# An antibody Fv against NADH dehydrogenase [ubiquinone] 1 beta subcomplex subunit 7

The surface this antibody covered was a short, exposed loop and the helices on either side of it. The loop offered aromatic and other hydrophobic side chains, while the helices carried charged ones. It belongs to NADH dehydrogenase [ubiquinone] 1 beta subcomplex subunit 7, an accessory subunit of mitochondrial complex I. Every structure and binding effect described here was computed, and none was measured.

Target sequence: MAHHGEKPEQSLEDMEAELSQPREMLISEEEMDAERLPIGYRDYCAHLLVPLNRCRQECFYLPWKCTHERHVYEGCQYEEYKRRKKWMLIEKEKLKRAQEKQA

Starting antibody: VH: QVQLQQSGGGLVQPGGSMKIFCAASGFLSRIKLMDWVRQSPEKGLEWVAEIYKKGDGIETYYAESVKGRFTITRDDSKSRMSLQMNSLRAEDTGIYYCSGPYGGNMYWGQGTTVTVSS VL: DIQLTQTPLSLPVSLGDQASISCRSSQSLLDDDGIIVLHWYLQKPGQSPKLLIYKATDRASGVPDRFSGSGSGTDFTLKISSVEAEDLGVYFCSQSYKGITFGGGTKLEIK

Modelled complex:
């Protein structure tokens, strides 16, 4: 039975490598312009915001409509939040390591 | 420029039935959400019922005051929405409007008077 | 049910005056998506209602710039910067946050 060594430094580097993989925007700049998406909403979830906005307009913004489109968009936004949280943990650990070296 | 054209209505005795219509000549299939709203001097504007075309499915909703008595339907091939009103009561008296959102605006029919009286 | 209270019930004006109509909601109309689900309609005599303002501030297509909506939370205002004869009628606020309800109306009429 093989034992694996310590993981904290390797686990940090592995996490950073995974997060650094290139990602595709699933909506073109032309499509975002045509849909008049605000700059703050032009992220990796923008392709899901377009059908949500169209549904809201069709339903005259009734809050109990468009639940599927909202769940799909919110799910994407939650995954983006989790990515940002992981980056924050990586940067916090890097700062901690830098401070320990200076001491 | 789009007008919803209403028809039906009139006088009916309490306990009676009536069907009213809303037409949007060749345009109804573009309006996914359609409502009936009624107006009376006593209660003002009051939402009655809604029909929503979601993909191939149809969802309907009713105000508590009409649930079980009124049935909203739509037939996009005839460009027509209908409200079947059963077990009518004096408090159902009013002007009934159909309405639906499209293109950043709200389209309304001209109104159909329903009078429930002996 | 969310109650909408409009004031005043009647607003006599002269043509060219500014008019201001209030709508108060019994609870906040801000939904979870940050949308204020309050709308304004005008009903001219013998006509059906016509949408003026949606989402508290957005003018419907074809509505002149003299109409503006404002407010948040529970207090909302419709302003007409310079009243014209075609603006006379009854103004209703409407909420669609929980169910659909309407205010009692404000009649804009000539002094």
């Amino acid at each position: 039975m093989a034992h694996h060594g310590e993981k904290p430094e390797q686990s940090l580097e592995d996490m950073e490598a995974e997060l650094s993989q290139p990602r595709e925007m699933l909506i073109s700049e032309e499509e975002m312009d045509a849909e008049r998406l605000p700059i703050g909403y032009r992220d990796y979830c923008a392709h899901l915001l377009v059908p949500l906005n169209r549904c809201r307009q069709e339903c005259f913004y009734l809050p109990w409509k468009c639940t599927h489109e909202r769940h799909v968009y919110e799910g994407c936004q939650y995954e983006e939040y989790k990515r940002r949280k992981k980056w924050m943990l990586i940067e916090k650990e890097k700062l901690k390591r830098a401070q320990e070296k200076q001491a | 420029q789009v007008q919803l054209q209403q028809s039906g209505g009139g006088l009916v005795q309490p306990g009676g039935s009536m069907k009213i219509f809303c037409a949007a000549s060749g345009f109804l299939s573009r309006i996914k959400l359609m409502d009936w709203v009624r107006q009376s001097p006593e209660k003002g504007l009051e939402w009655v019922a809604e029909i929503y075309k979601k993909g191939d499915g149809i969802e309907t909703y009713y105000a508590e005051s009409v649930k079980g008595r009124f049935t909203i339907t739509r037939d996009d091939s005839k460009s027509r929405m209908s409200l079947q009103m059963n077990s009518l009561r004096a408090e159902d008296t009013g002007i009934y409007y159909c309405s639906g959102p499209y293109g950043g605006n709200m389209y309304w029919g001209q109104g159909t008077t329903v009078t429930v009286s002996s | 049910d969310i109650q909408l209270t409009q004031t005043p019930l009647s607003l006599p004006v002269s043509l060219g005056d500014q008019a201001s109509i209030s709508c108060r909601s019994s609870q906040s109309l801000l939904d979870d998506d940050g949308i204020i689900v309050l709308h304004w309609y005008l009903q001219k005599p013998g006509q059906s209602p016509k949408l003026l303002i949606y989402k508290a501030t957005d003018r419907a297509s074809g509505v002149p710039d003299r109409f503006s909506g404002s407010g948040s939370g529970t207090d909302f205002t419709l302003k007409i910067s310079s009243v014209e004869a075609e603006d006379l009628g009854v103004y209703f606020c409407s909420q669609s946050y929980k169910g659909i309800t309407f205010g009692g109306g404000t009649k804009l009429e000539i002094k």

Antibody residues carry HC or LC for the heavy or light chain, and are numbered sequentially along each chain. Residues without a prefix are the target's.

At the start, the heavy chain met Glu58, Cys59, Phe60 and Lys65. The light chain lay along the loop from Phe60 to Pro63 and reached Arg56 and Arg70. Each candidate was built on the baseline, the best design up to that point, and compared with it.

## LC I100V

Our first candidate, LC I100V, was expected to hurt binding. LC Ile100, in CDR-L3, had rested against Leu62, and with valine the antibody could no longer be placed reliably. Valine is shorter by just one carbon, which suggests that this hydrophobic contact needed the full reach of isoleucine. The starting design remained the baseline.

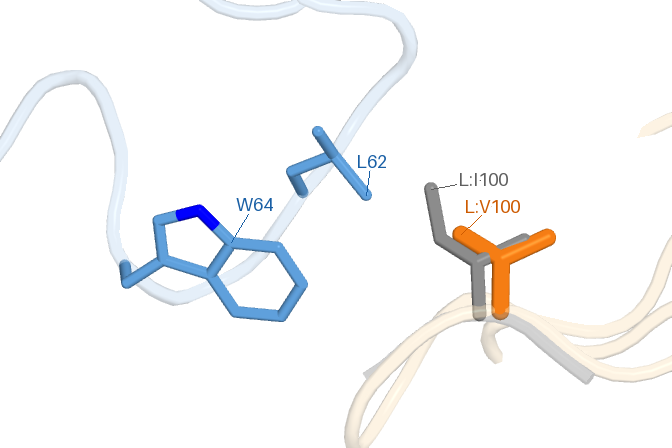
LC I100V beside the target's Leu62 and Trp64, with the old side chain in gray, the new one in orange and target residues in blue. Only one of the repeated predictions is pictured each time, with dashes for its possible hydrogen bonds; some don't hold up in repeat predictions, and the text doesn't count them.

## HC K32R/Y52D and LC S96G

With HC K32R/Y52D and LC S96G, predicted affinity increased greatly. In CDR-H1, HC Lys32 had touched Glu58, and arginine extended that contact to Cys59, although it came near the like charge of Lys65. In CDR-H2, HC Tyr52 had lain against Cys59 and Lys65, whereas aspartate formed a salt bridge with Lys65. In CDR-L3, LC Ser96 had only grazed the loop, and glycine did much the same.

The neighbors shifted too. HC Leu33 gained contact with Lys65, HC Pro101 with Glu58 and LC Tyr97 with Pro63. HC Glu59 lost its salt bridge to Lys65, LC Asp31 eased away from Pro63, and LC Ile35 from Tyr61. The new charge pair was an attractive explanation, but this comparison could not divide the credit. All three substitutions entered the baseline.

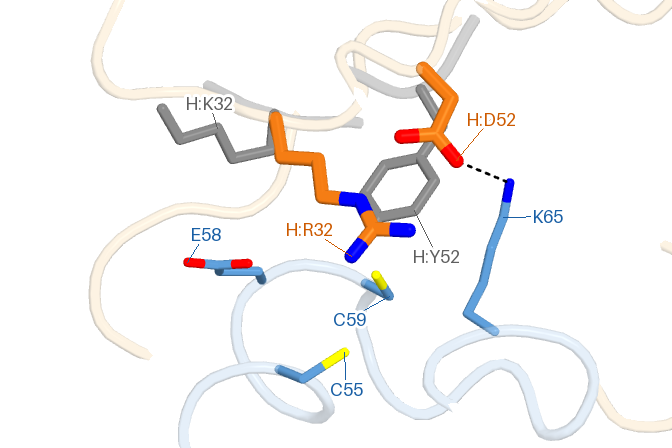
HC K32R/Y52D with the target's Cys55, Glu58, Cys59 and Lys65.

## HC M106K

HC M106K left predicted affinity essentially unchanged. This CDR-H3 position leaned on Phe60 with either residue, probably because lysine's long hydrocarbon stem can stand in for methionine against a ring. Elsewhere, LC Asp31 regained Pro63 while HC Leu33 lost Lys65. The baseline kept methionine.

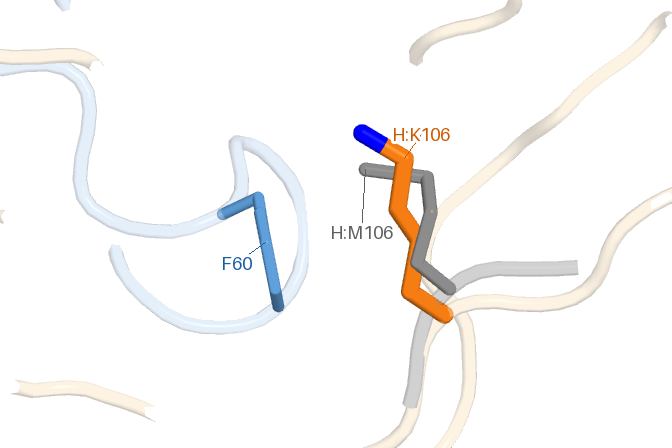
HC M106K next to the target's Phe60.

## HC D52L and LC K55S/G96K

The combination of HC D52L and LC K55S/G96K was predicted to destabilize the complex severely. No dependable binding arrangement emerged, so we could reason only from the old contacts. Leucine removed the charge that paired with Lys65, serine shortened a CDR-L2 side chain lying against Tyr61, and lysine put a long, charged group close to the hydrophobic loop. Any of these could have contributed, and none was kept.

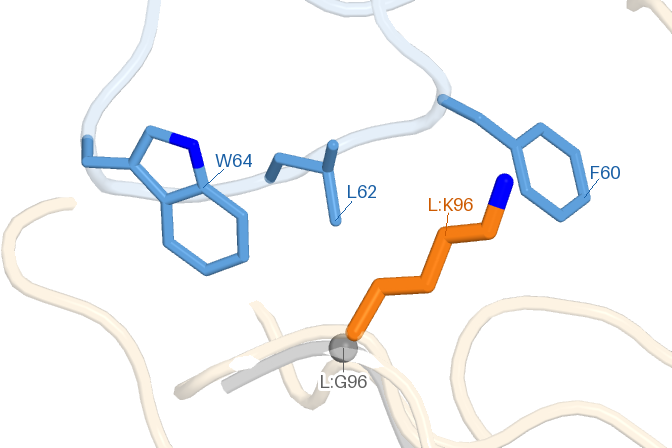
LC G96K laid onto the earlier design's pose, with the target's Phe60, Leu62 and Trp64.

## HC L33F

HC L33F was far inferior by the score. HC Leu33 had sat against Cys59 and Lys65, and phenylalanine kept both while also reaching Leu62. However, HC Arg32 lost its packing against Glu58, and HC Pro101 came away from Phe60. The larger ring apparently won its extra contact by displacing its neighbors, so leucine stayed.

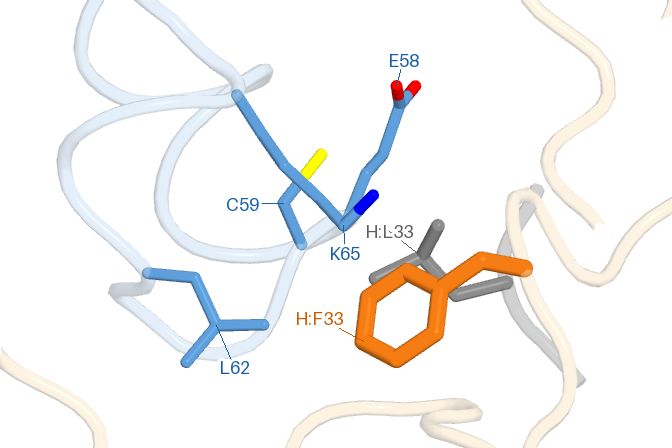
HC L33F among the target's Glu58, Cys59, Leu62 and Lys65.

## HC R32K and LC D31S/V37Q

Predicted affinity decreased sharply with HC R32K and LC D31S/V37Q. The modelled complex was too uncertain to show new contacts. Lysine replaced the arginine lying against Glu58 and Cys59, but the starting design had accommodated lysine there. In CDR-L1, LC Asp31 had only brushed Pro63, and LC Val37 had skimmed Tyr61 and Pro63. Those light contacts did not readily explain so large a loss, and the baseline stood.

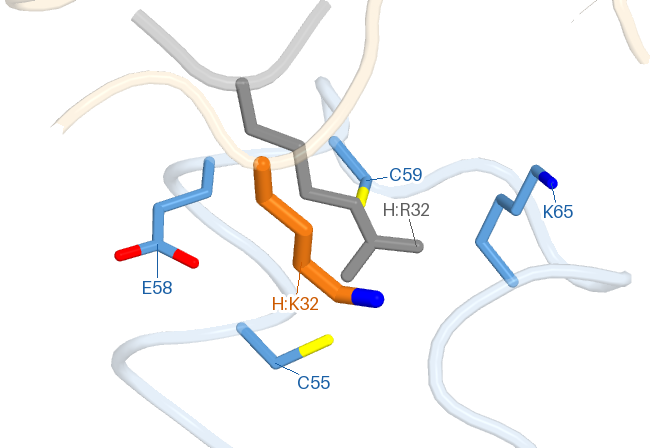
HC R32K with the target's Cys55, Glu58, Cys59 and Lys65.

## HC R32P

HC R32P was expected to hurt badly. Arginine had stretched across Glu58 and Cys59, and with proline no credible placement was found. Proline lacks the reach and positive charge that arginine and lysine share, and it restricts the backbone, so it may also have distorted CDR-H1. Arginine was retained.

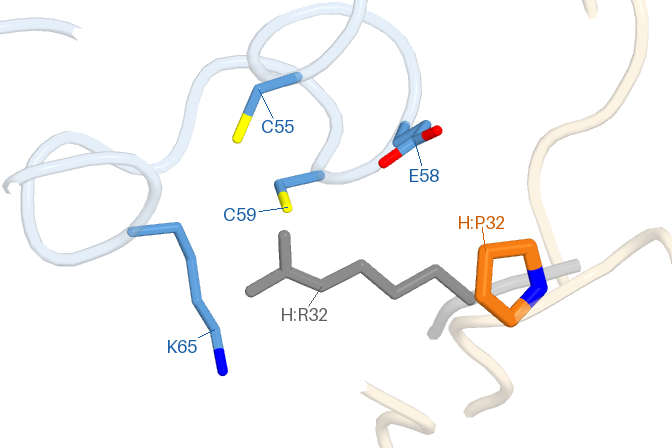
HC R32P laid onto the earlier design's pose, near the target's Cys55, Glu58, Cys59 and Lys65.

## HC D52L

On its own, HC D52L was predicted to destabilize the complex greatly. It gave no trustworthy pose, so this substitution would have been enough to account for the earlier loss in combination. Leucine is close to aspartate in size but cannot pair with Lys65. The original tyrosine had been uncharged too, yet offered a broad ring and a polar tip, and leucine presumably supplied neither kind of partnership. Aspartate stayed.

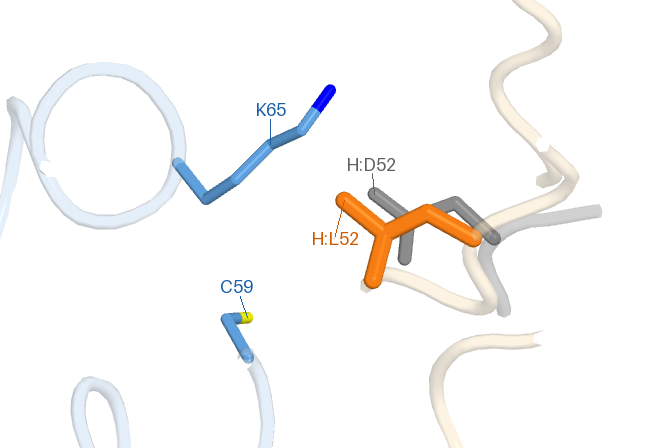
HC D52L facing the target's Cys59 and Lys65.

## LC V37Y

LC V37Y was plainly superior by the score. Where valine had hardly reached Tyr61 and Pro63, tyrosine settled against both. Aromatic rings pack well with proline and with other aromatics, and this one probably filled space that valine had left open. Nearby, LC Asp31 gained a salt bridge with Arg70, and LC Asp33 no longer sat close to the like charge of Glu74. This candidate became the baseline.

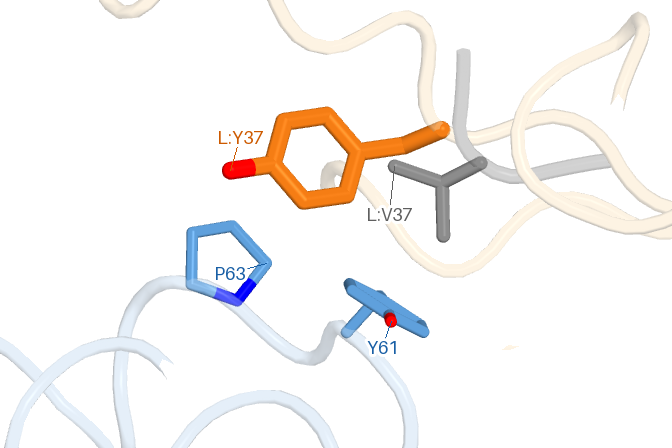
LC V37Y with the target's Tyr61 and Pro63.

## LC D32R/G96R/Y97D

For LC D32R/G96R/Y97D, predicted affinity fell steeply. The antibody's position became uncertain. LC Asp32 had been at the fringe of Arg70, where arginine would bring like charges together. LC Gly96 lay close to the stretch from Tyr61 to Trp64, perhaps with little room for arginine, and aspartate removed the LC Tyr97 ring from Pro63. The effects could not be separated, and all three substitutions were dropped.

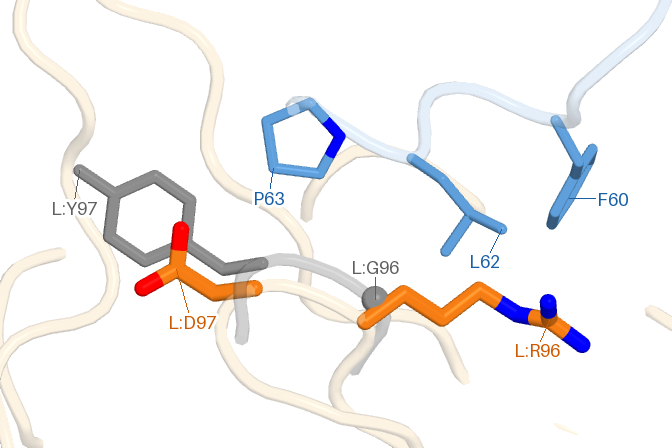
LC G96R/Y97D near the target's Phe60, Leu62 and Pro63.

## HC R32Y/L33I and LC G99S

HC R32Y/L33I with LC G99S was expected to hurt a great deal. No convincing complex was obtained. In this baseline HC Arg32 formed a salt bridge with Glu58, which tyrosine could not replace. Isoleucine moved the branch point of the side chain facing Cys59 and Lys65, and serine added bulk where LC Gly99 had just grazed Trp64. The lost charge was one plausible cause among several, and the baseline was unchanged.

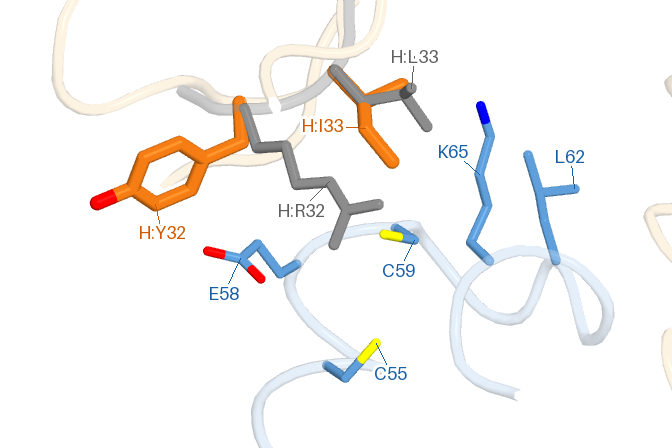
HC R32Y/L33I laid onto the earlier design's pose, with the target's Cys55, Glu58, Cys59, Leu62 and Lys65.

## HC E50D and LC D31K/G96I

HC E50D with LC D31K/G96I proved much inferior by the score. Its binding geometry was unresolved. HC Glu50, in CDR-H2, had formed a salt bridge with Lys65, and the shorter aspartate may have fallen short. Lysine reversed the charge that had paired LC Asp31 with Arg70, while isoleucine introduced a branched side chain beside the loop. None of them was carried forward.

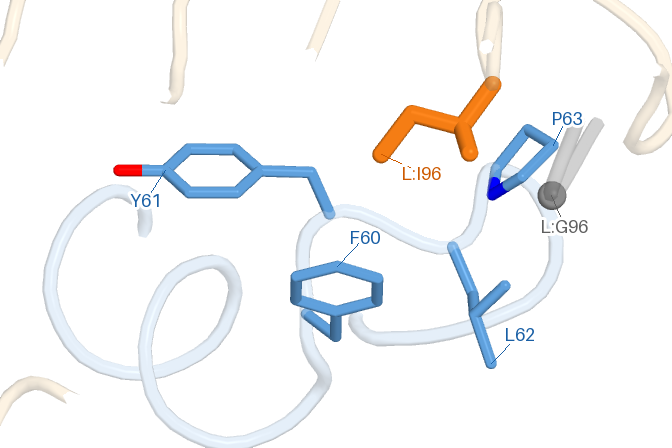
LC G96I beside the target's Phe60, Tyr61, Leu62 and Pro63.

## HC M106F and LC Y54R/G96M

HC M106F with LC Y54R/G96M was predicted to destabilize the complex strongly. Again the antibody could not be positioned with confidence. HC Met106 had touched Phe60, and the framework residue LC Tyr54 had lain against both Phe60 and Tyr61. A rigid ring at the former, a charge at the latter and methionine in place of LC Gly96 could each have disturbed the fit around the loop. We stayed with the baseline.

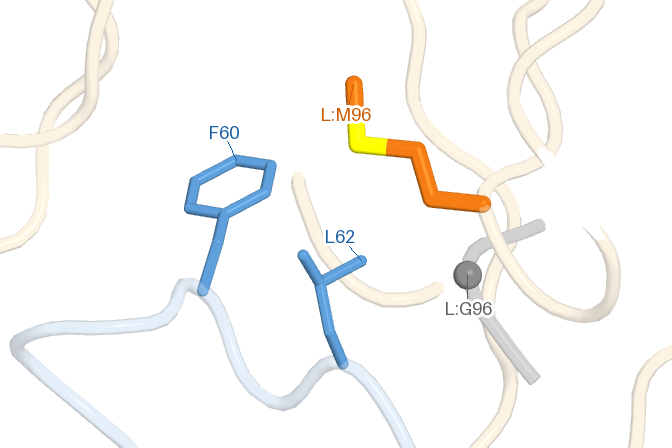
LC G96M near the target's Phe60 and Leu62.

## HC R32Y/M106Y and LC K55I

Predicted affinity decreased heavily with HC R32Y/M106Y and LC K55I. There was no reliable structure to inspect. The substitutions removed the charge pairing with Glu58, put a ring where flexible methionine had met Phe60, and shortened the side chain against Tyr61. Both candidates containing HC R32Y had fared poorly, but neither isolated it. The baseline held.

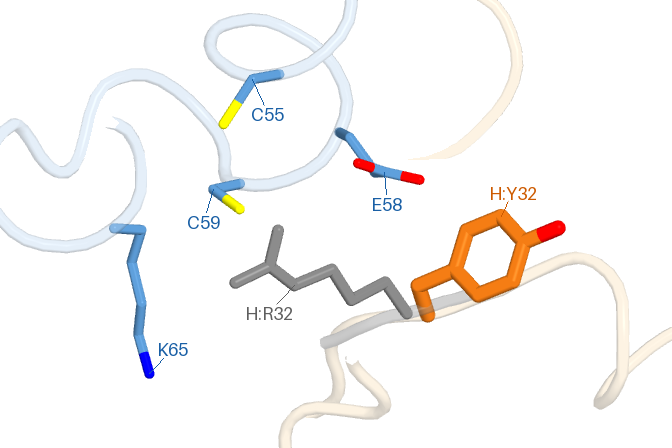
HC R32Y laid onto the earlier design's pose, with the target's Cys55, Glu58, Cys59 and Lys65.

## HC P101T

HC P101T was expected to hurt severely. HC Pro101, in CDR-H3, had nestled against Glu58, Cys59 and Phe60, and threonine yielded no well-defined pose. Proline probably provided both a compact nonpolar surface and a constraint on the shape of CDR-H3, which threonine could not reproduce. Proline was kept.

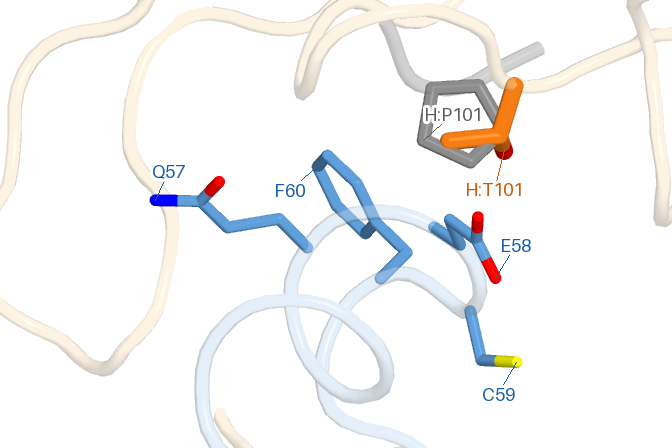
HC P101T with the target's Gln57, Glu58, Cys59 and Phe60.

## The resulting design and what the target wants

The best design overall carried HC K32R/Y52D and LC V37Y/S96G. It was far superior to the start by the score, although its predicted interface was only moderately confident.

Final antibody: VH: QVQLQQSGGGLVQPGGSMKIFCAASGFLSRIRLMDWVRQSPEKGLEWVAEIDKKGDGIETYYAESVKGRFTITRDDSKSRMSLQMNSLRAEDTGIYYCSGPYGGNMYWGQGTTVTVSS VL: DIQLTQTPLSLPVSLGDQASISCRSSQSLLDDDGIIYLHWYLQKPGQSPKLLIYKATDRASGVPDRFSGSGSGTDFTLKISSVEAEDLGVYFCSQGYKGITFGGGTKLEIK

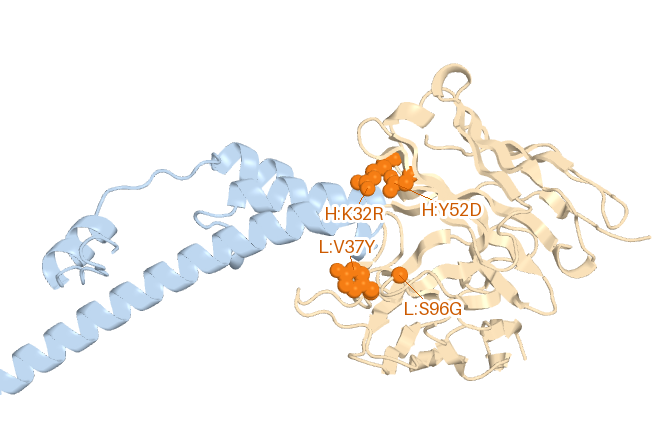
The whole final complex, with the target in pale blue, the antibody in pale orange and side chains that differ from the start as orange spheres.

The predictions favored close packing around the target's hydrophobic loop. Phe60 was surrounded by HC Pro101, HC Met106, LC His39, LC Leu51 and LC Tyr54, with lysine tolerated in place of the methionine. Tyr61 and Pro63 suited aromatic partners, most clearly LC Tyr37, alongside LC Tyr54 and LC Tyr97, while LC Lys55 also lay against Tyr61. Leu62 was better served by isoleucine than valine at LC 100, and HC 33 suited leucine beside Cys59.

Around that core, the predictions favored complementary charges: HC Arg32 for Glu58, HC Glu50 and HC Asp52 for Lys65, LC Asp31 for Arg70, and LC Asp33 for Arg56 and Arg70.

Single substitutions argued against proline at HC 32, phenylalanine at HC 33, leucine at HC 52, threonine at HC 101 and valine at LC 100. Large side chains at LC 96 and positive charges facing Arg70 appeared only in poorly performing combinations, so the case for avoiding them was weaker. The one substitution that was predicted to help on its own placed an aromatic ring where a small side chain had scarcely reached the target.